Reshaping a nanobody against a TonB-dependent receptor plug domain

The target is a TonB-dependent receptor plug domain-containing protein from Portibacter lacus, possibly just one domain of it: MNPEPSVDLVGHLRKFSGVRINGQGRSAQVFIRSQNKGESKVAFFVDGKQMYSFADTYVLVSGTKLEYIEVLKDPGDVAFYGVRGSEGVINIKTR

The binder is a nanobody, numbered sequentially along its chain, and begins as: QVQLQESGGGLVQAGGSLRLSCAASGNTSRIYFMGWYRQAPGKEREFVAAISLDGSANYADSVKGRFTISRDNAKNTVYLQMNSLKPEDTAVYYCASTPLKYWGQGTQVTVSS

The site combines a helical stretch of the target, from Gly76 to Tyr81, with strands carrying Phe45, Glu67, Tyr68, Glu70 and Asn91, and with neighboring loops. The starting nanobody meets it with all three binding loops (CDR1, CDR2 and CDR3) and with framework residues Tyr37 and Phe47. Every structure and outcome here is computed, and none is measured. Each candidate is built from the best design so far, the incumbent, and compared with it.

The first candidate has alanine in place of Gly35, in CDR1, and ranks worse. Glycine only grazes the target's Phe80, and with alanine the model finds no convincing arrangement for the complex. One added methyl group is enough, which suggests that there is little room here or that the nanobody needs glycine's backbone freedom. The starting design remains the incumbent.

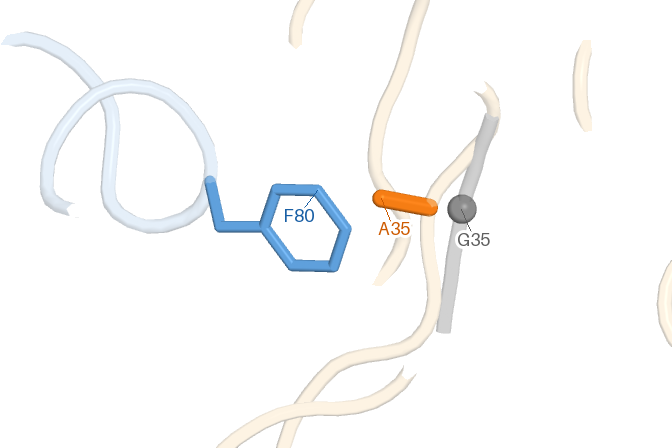
Alanine in place of Gly35 near the target's Phe80, overlaid on the earlier pose, with the old side chain gray, the new one orange and target residues blue. In every panel, a dashed line is a polar contact in that particular model; the description keeps to bonds found in a majority of the models.

Phenylalanine in place of Leu100, in CDR3, leaves the ranking about the same. Both side chains rest against the target's Tyr68, and the backbone hydrogen bond to its Glu70 survives. The ring appears to do the same hydrophobic job as leucine, and leucine stays.

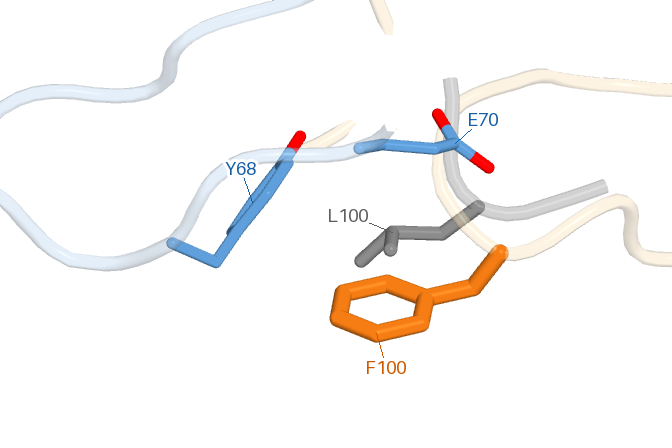
Phenylalanine in place of Leu100, with the target's Tyr68 and Glu70.

Histidine in place of Arg30, phenylalanine in place of Gly35 and tyrosine in place of Ala50 are together predicted to diminish binding. In the incumbent, Arg30 forms a salt bridge with the target's Glu67, while Gly35 and CDR2's Ala50 lie by its Phe80. The candidate has no reliable pose. Crowding by the new rings is plausible, as is the cost of giving up arginine's charge, but these cannot be separated.

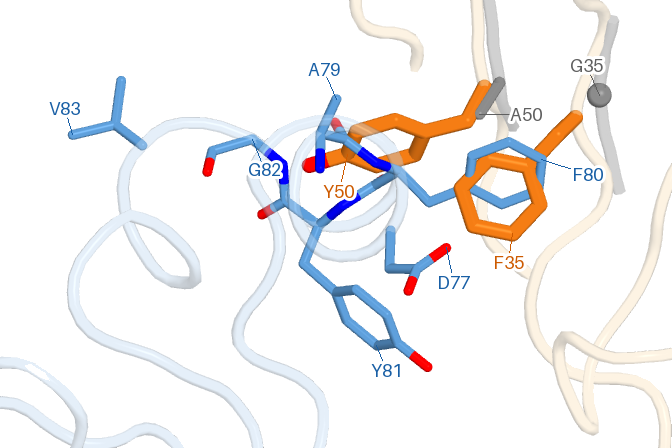
Tyrosine in place of Ala50 and phenylalanine in place of Gly35, overlaid on the earlier pose beside the target's Asp77 and Ala79 to Val83.

The next candidate carries leucine in place of Met34, glycine in place of Asn58 and threonine in place of Ser97, and it ranks worse. Met34 and Ser97 only brush the target's Phe80, whereas Asn58, in CDR2, hydrogen-bonds to the Phe80 backbone and lies against Gly82. Glycine has no side chain to do this, making it a suspect, though the complex is too uncertain to show what goes wrong.

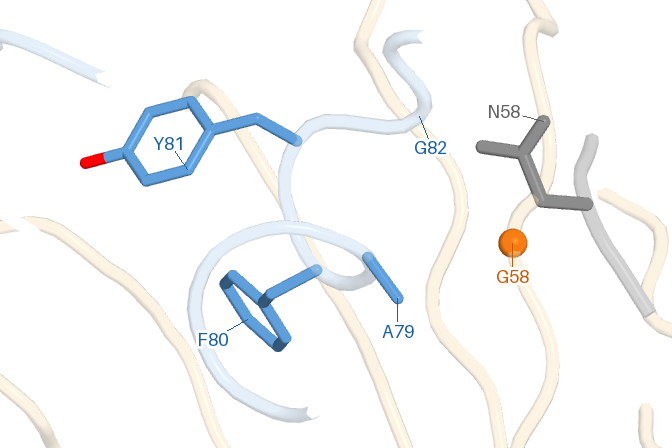
Glycine in place of Asn58, with the target's Ala79, Phe80, Tyr81 and Gly82.

With phenylalanine in place of Ala50, glycine in place of Asn58 and phenylalanine in place of Leu100, the design ranks worse, and its placement on the target is unresolved. Phenylalanine at 100 is tolerated alone, so suspicion falls on CDR2. There a ring replaces the small alanine that sits against the target's Phe80, and the side chain that bonds to the Phe80 backbone is removed.

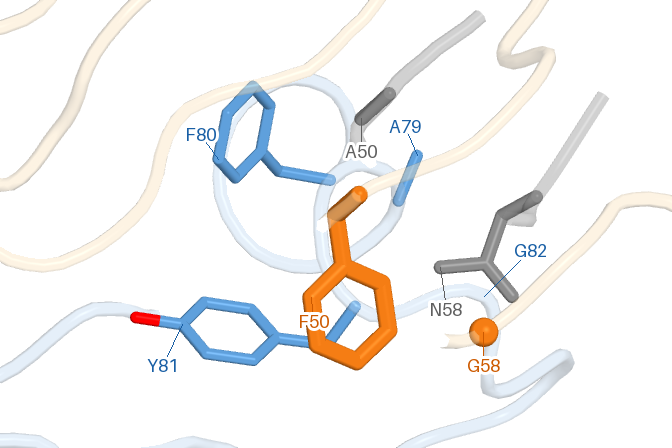
Phenylalanine in place of Ala50 and glycine in place of Asn58, with the target's Ala79 to Gly82.

Combining tyrosine in place of Gly35 with glycine in place of Asn58 is predicted to diminish binding. No dependable pose emerges. The pair adds bulk beside the target's Phe80, where even alanine is costly, and removes asparagine's hydrogen-bonding amide. Either could be responsible, and neither is kept.

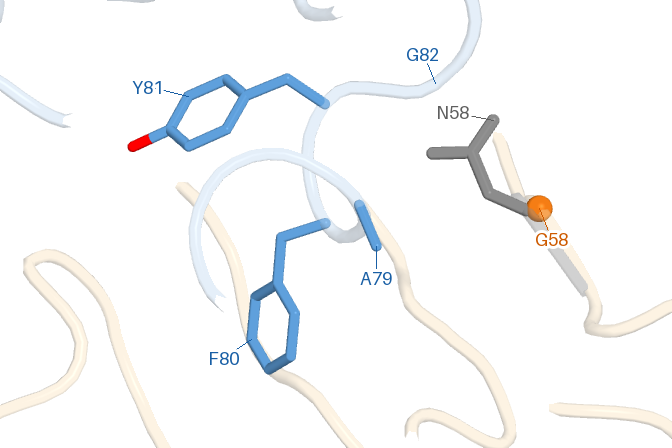
Glycine in place of Asn58, overlaid on the earlier pose beside the target's Ala79 to Gly82.

Tyrosine in place of Ala96, in CDR3, makes no appreciable difference to the ranking. Alanine scarcely reaches the target's Phe80, while tyrosine packs against it. There seems to be room for a ring on this side, but added contact need not mean stronger predicted binding. The incumbent keeps alanine.

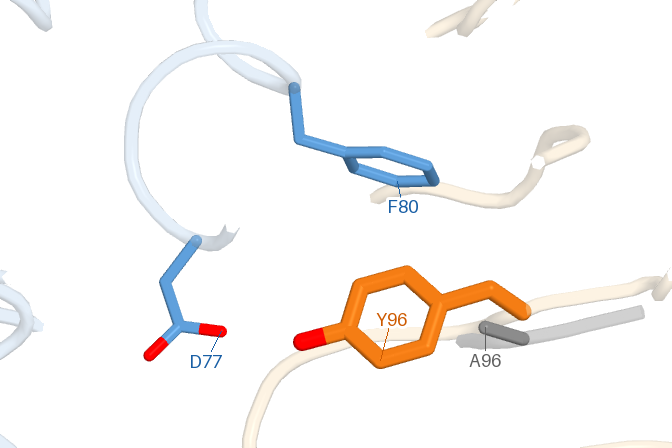
Tyrosine in place of Ala96, with the target's Asp77 and Phe80.

A candidate with lysine in place of Pro99 ranks about level with the incumbent. Proline, in CDR3, touches the target's Tyr68 and Asn91, and lysine retains only Tyr68. The binder's Leu100 picks up packing on Asp77 and Phe80, while its Thr98 stops packing on Phe80 and Tyr81 and its Tyr37 on Gly76. The gains and losses apparently cancel, and proline stays.

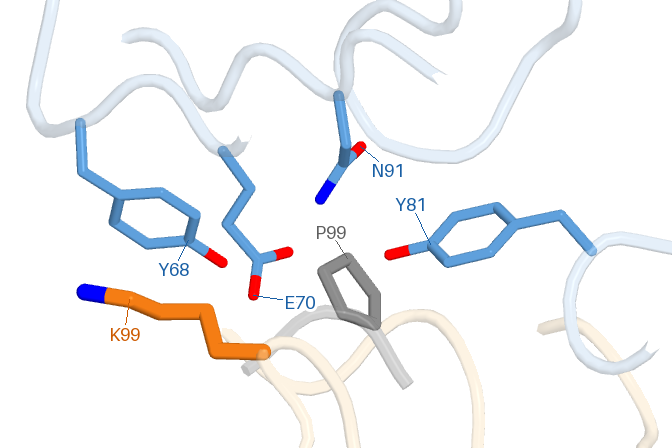
Lysine in place of Pro99, with the target's Tyr68, Glu70, Tyr81 and Asn91.

Isoleucine in place of Phe33, isoleucine in place of Gly35 and phenylalanine in place of Ala50 give a candidate that ranks worse. All three positions border the target's Phe80, and Phe33 also packs against Tyr81. The model cannot settle on a complex. Removing a ring while enlarging two small residues may spoil the fit around Phe80, even though every new side chain is hydrophobic.

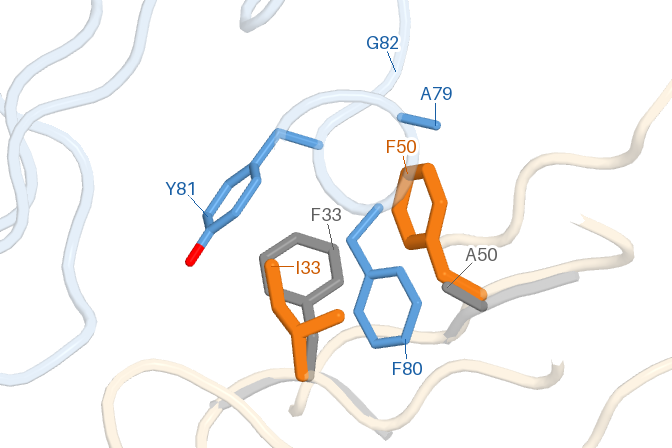
Isoleucine in place of Phe33 and phenylalanine in place of Ala50, overlaid on the earlier pose beside the target's Ala79 to Gly82.

Leucine in place of Lys101, in CDR3, is predicted to diminish binding. Lysine forms a salt bridge with the target's Asp77, which an uncharged side chain cannot reproduce, and the candidate yields no trustworthy pose. The likely reading is that this incumbent relies on a polar partner for that acidic residue.

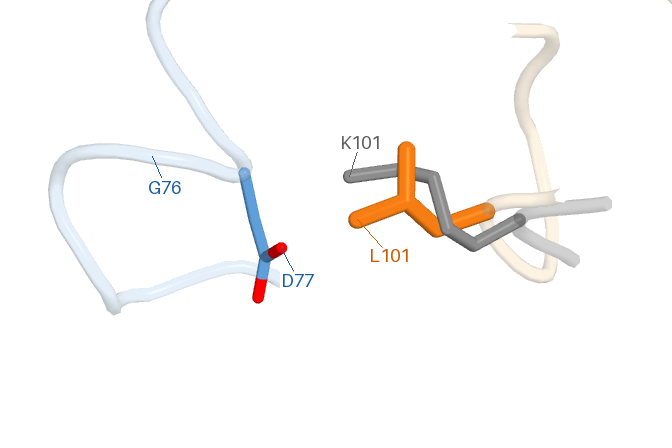
Leucine in place of Lys101, with the target's Gly76 and Asp77.

Asparagine in place of Ser52, in CDR2, is predicted to boost binding. Serine has no consistent contact with the target, and the longer asparagine just reaches its Gly48. Elsewhere, the binder's Tyr37 gains a hydrogen bond to Asp77, and its Asp61 a salt bridge with Arg84. The direct contact is slight, so the benefit may come from the nanobody seating itself differently. This candidate becomes the incumbent.

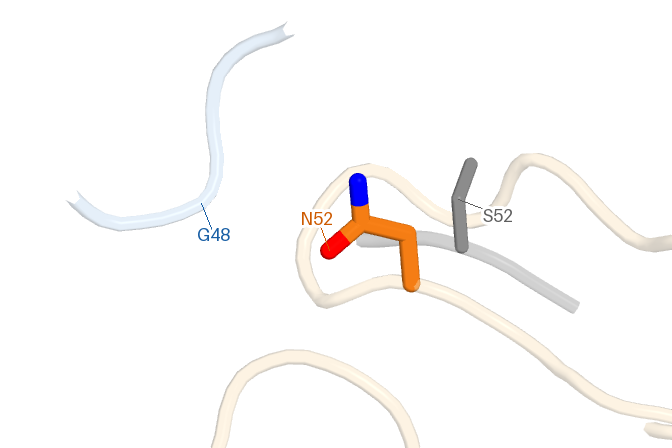
Asparagine in place of Ser52, with the target's Gly48.

With lysine in place of Tyr32 and valine in place of Leu100, the next candidate ranks worse. Tyr32, in CDR1, lies against the target's Asp47 and Gly48, while Leu100 packs on Tyr68 and bonds through its backbone to Glu70. Neither new residue holds a steady contact, and the bridge from the binder's Asp61 to Arg84 also goes. Lysine lacks tyrosine's flat face and valine lacks leucine's reach, so both may contribute. The incumbent stands.

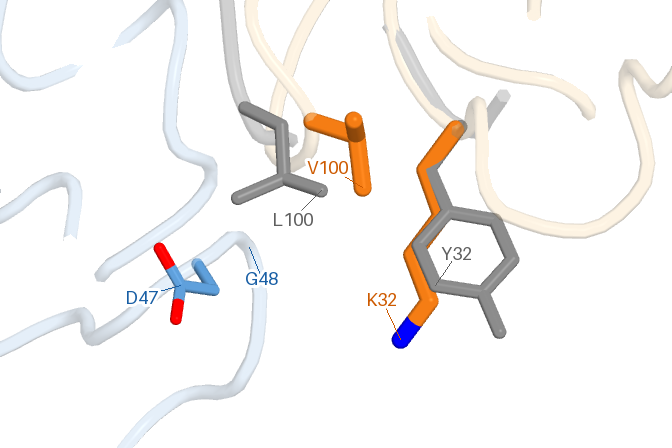
Lysine in place of Tyr32 and valine in place of Leu100, with the earlier binder overlaid on the new pose and the target's Asp47 and Gly48 drawn.

Asparagine in place of Arg30, serine in place of Asn58 and glutamate in place of Thr98 together rank far better. Position 30 gives up its salt bridge with the target's Glu67 and instead lies against Lys93, with a backbone hydrogen bond to it. Ser58 bonds to the backbone of Ala79, where asparagine reached that of Phe80. Thr98 packed on Phe80 and Tyr81 and hydrogen-bonded to the latter; glutamate still packs on Tyr81, but now hydrogen-bonds to Asn91 and forms a salt bridge with Lys93.

The binder's Leu100 also moves from Tyr68 onto Leu72, Asp77 and Phe80, while its Ala96 loses packing on Phe80 and its Lys101 loses the bridge to Asp77. Removing a positive charge and adding a negative one plausibly suits the area around Lys93, but no single replacement can be credited. All three pass into the new incumbent.

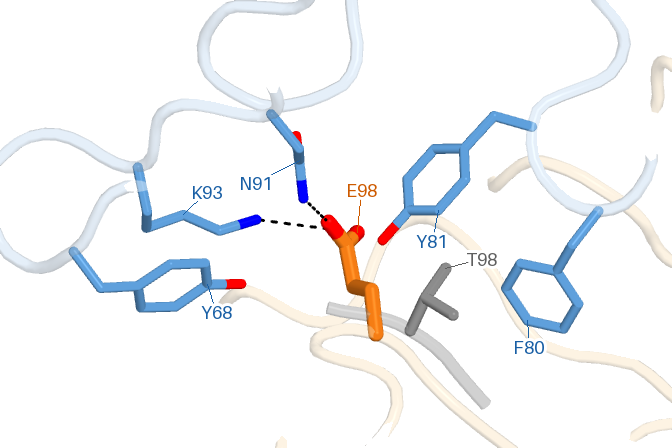
Glutamate in place of Thr98, with the target's Tyr68, Phe80, Tyr81, Asn91 and Lys93.

Aspartate in place of Leu100 ranks far worse. Leucine now nestles among the target's Leu72, Asp77, Phe80 and Tyr81, with its backbone bonded to Glu70, whereas aspartate touches only Tyr68. The binder's Glu98 loses its bond to Asn91 and ends up near the like-charged Glu70, and Asn52 loses a bond it has by now formed to the Gly48 backbone. New packing on Phe80 by Ala96 and Glu98 does not compensate. A carboxylate seems ill suited to a hydrophobic patch flanked by acids, and leucine is retained.

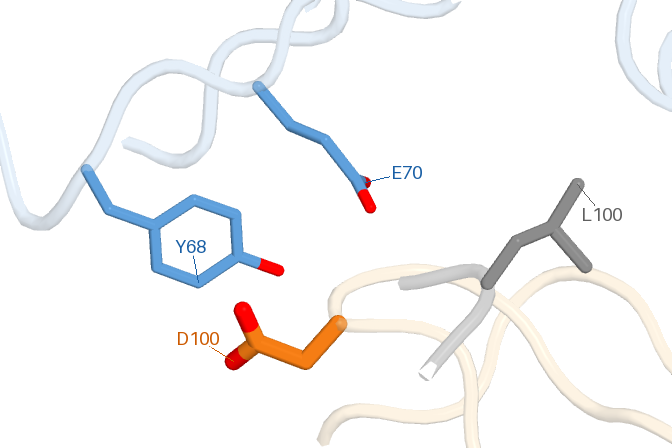
Aspartate in place of Leu100, with the earlier binder overlaid on the new pose and the target's Tyr68 and Glu70 drawn.

Predicted binding is essentially unchanged by phenylalanine in place of Met34. Both side chains make only glancing contact with the target's Phe80, so this CDR1 position probably contributes little directly. Methionine stays.

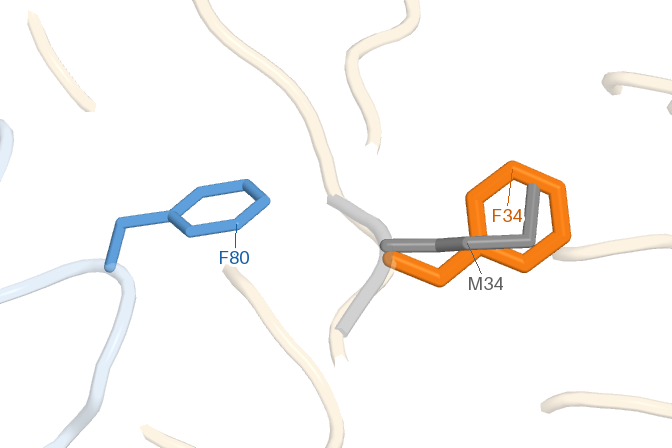
Phenylalanine in place of Met34, with the target's Phe80.

Tyrosine in place of Asn27, together with asparagine in place of Ser58, is predicted to boost binding. Position 27, in CDR1, has no lasting target contact before or after. The restored Asn58 trades serine's bond to the target's Ala79 backbone for the original bond to the Phe80 backbone and packing on Gly82. The binder's Ser29 gains hydrogen bonds to Glu67 and Lys93, as its Asn30 and Tyr32 stop packing on Lys93. The gain could come from asparagine's reach, from a shift in CDR1, or from both. This candidate takes over as incumbent.

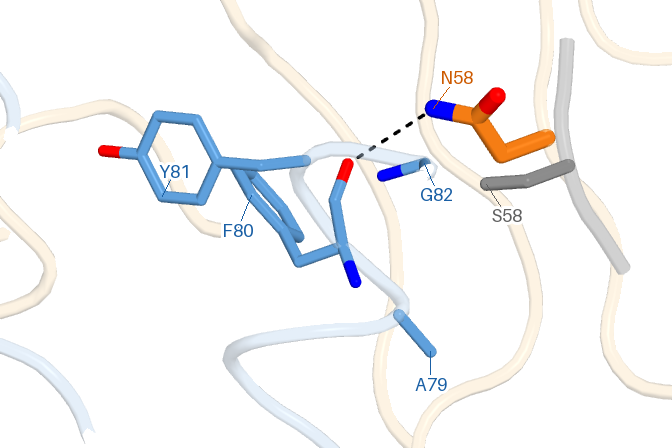
Asparagine in place of Ser58, with the target's Ala79, Phe80, Tyr81 and Gly82.

A candidate with methionine in place of Phe33 and tyrosine in place of Asn52 ranks far worse. Phe33 spans the target's Phe45, Gly48, Phe80 and Tyr81, of which methionine keeps only Phe80 and Tyr81. Tyr52 packs on Phe45, Tyr81 and Arg84 and bonds to the Tyr81 backbone, but lacks asparagine's bond to Gly48. Farther off, the binder's Ser29 loses Glu67, Tyr37 loses Asp77 and Phe47 loses Gly76. The new contacts seem to come at the expense of the wider fit, though the blame cannot be divided.

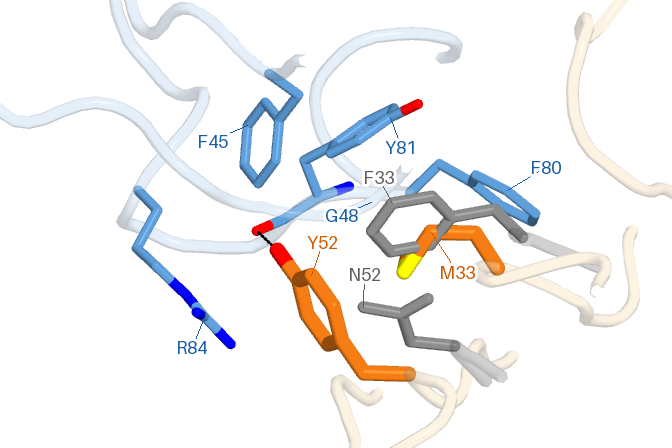
Methionine in place of Phe33 and tyrosine in place of Asn52, with the target's Phe45, Gly48, Phe80, Tyr81 and Arg84.

The incumbent is therefore the best design overall. It has tyrosine in place of Asn27, asparagine in place of Arg30, asparagine in place of Ser52 and glutamate in place of Thr98. It ranks far better than the starting design, and its interface is predicted with confidence.

Its sequence is: QVQLQESGGGLVQAGGSLRLSCAASGYTSNIYFMGWYRQAPGKEREFVAAINLDGSANYADSVKGRFTISRDNAKNTVYLQMNSLKPEDTAVYYCASEPLKYWGQGTQVTVSS

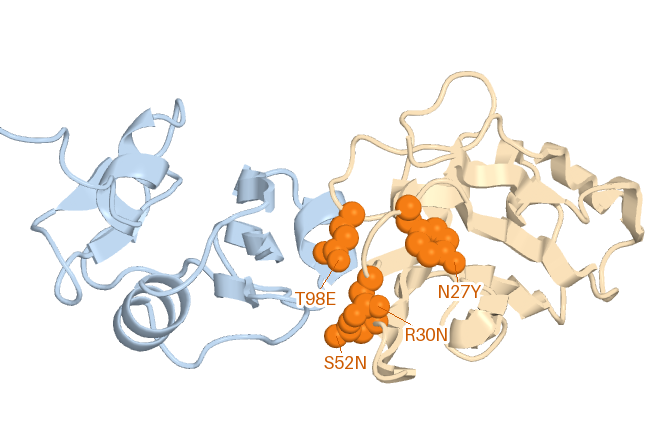
The whole final complex, with the target pale blue, the binder pale orange and the side chains that differ from the start as orange spheres.

Against this target, the predictions favor a close hydrophobic fit around its Phe80 and Tyr81. The binder supplies this with aromatic Phe33, Tyr37 and Phe47, small residues at 35 and 50, and Leu100, which also covers the target's Leu72. Position 100 appears to need a sizeable nonpolar side chain. The binder's Tyr32 covers Asp47 and Gly48, and its Pro99 rests on Tyr68.

Around that core, the predictions favor polar groups that reach specific partners. The binder's Asn52 and Asn58 bond to the backbones of the target's Gly48 and Phe80, Tyr37 to Gly76 and Asp77, and Glu98 to Asn91. Ser29 engages Glu67 and Lys93, while the backbones of Asn30, Tyr59 and Leu100 meet Lys93, Arg84 and Glu70, respectively.

The clearest things to avoid are a side chain at 35, an acid at 100, and leucine at 101 while lysine there pairs with the target's Asp77. Rings at 50, glycine at 58 and the loss of Phe33 also accompany worse rankings, though only in combination with other replacements. Extra aromatic bulk at 34, 96 or 100 brings no predicted gain.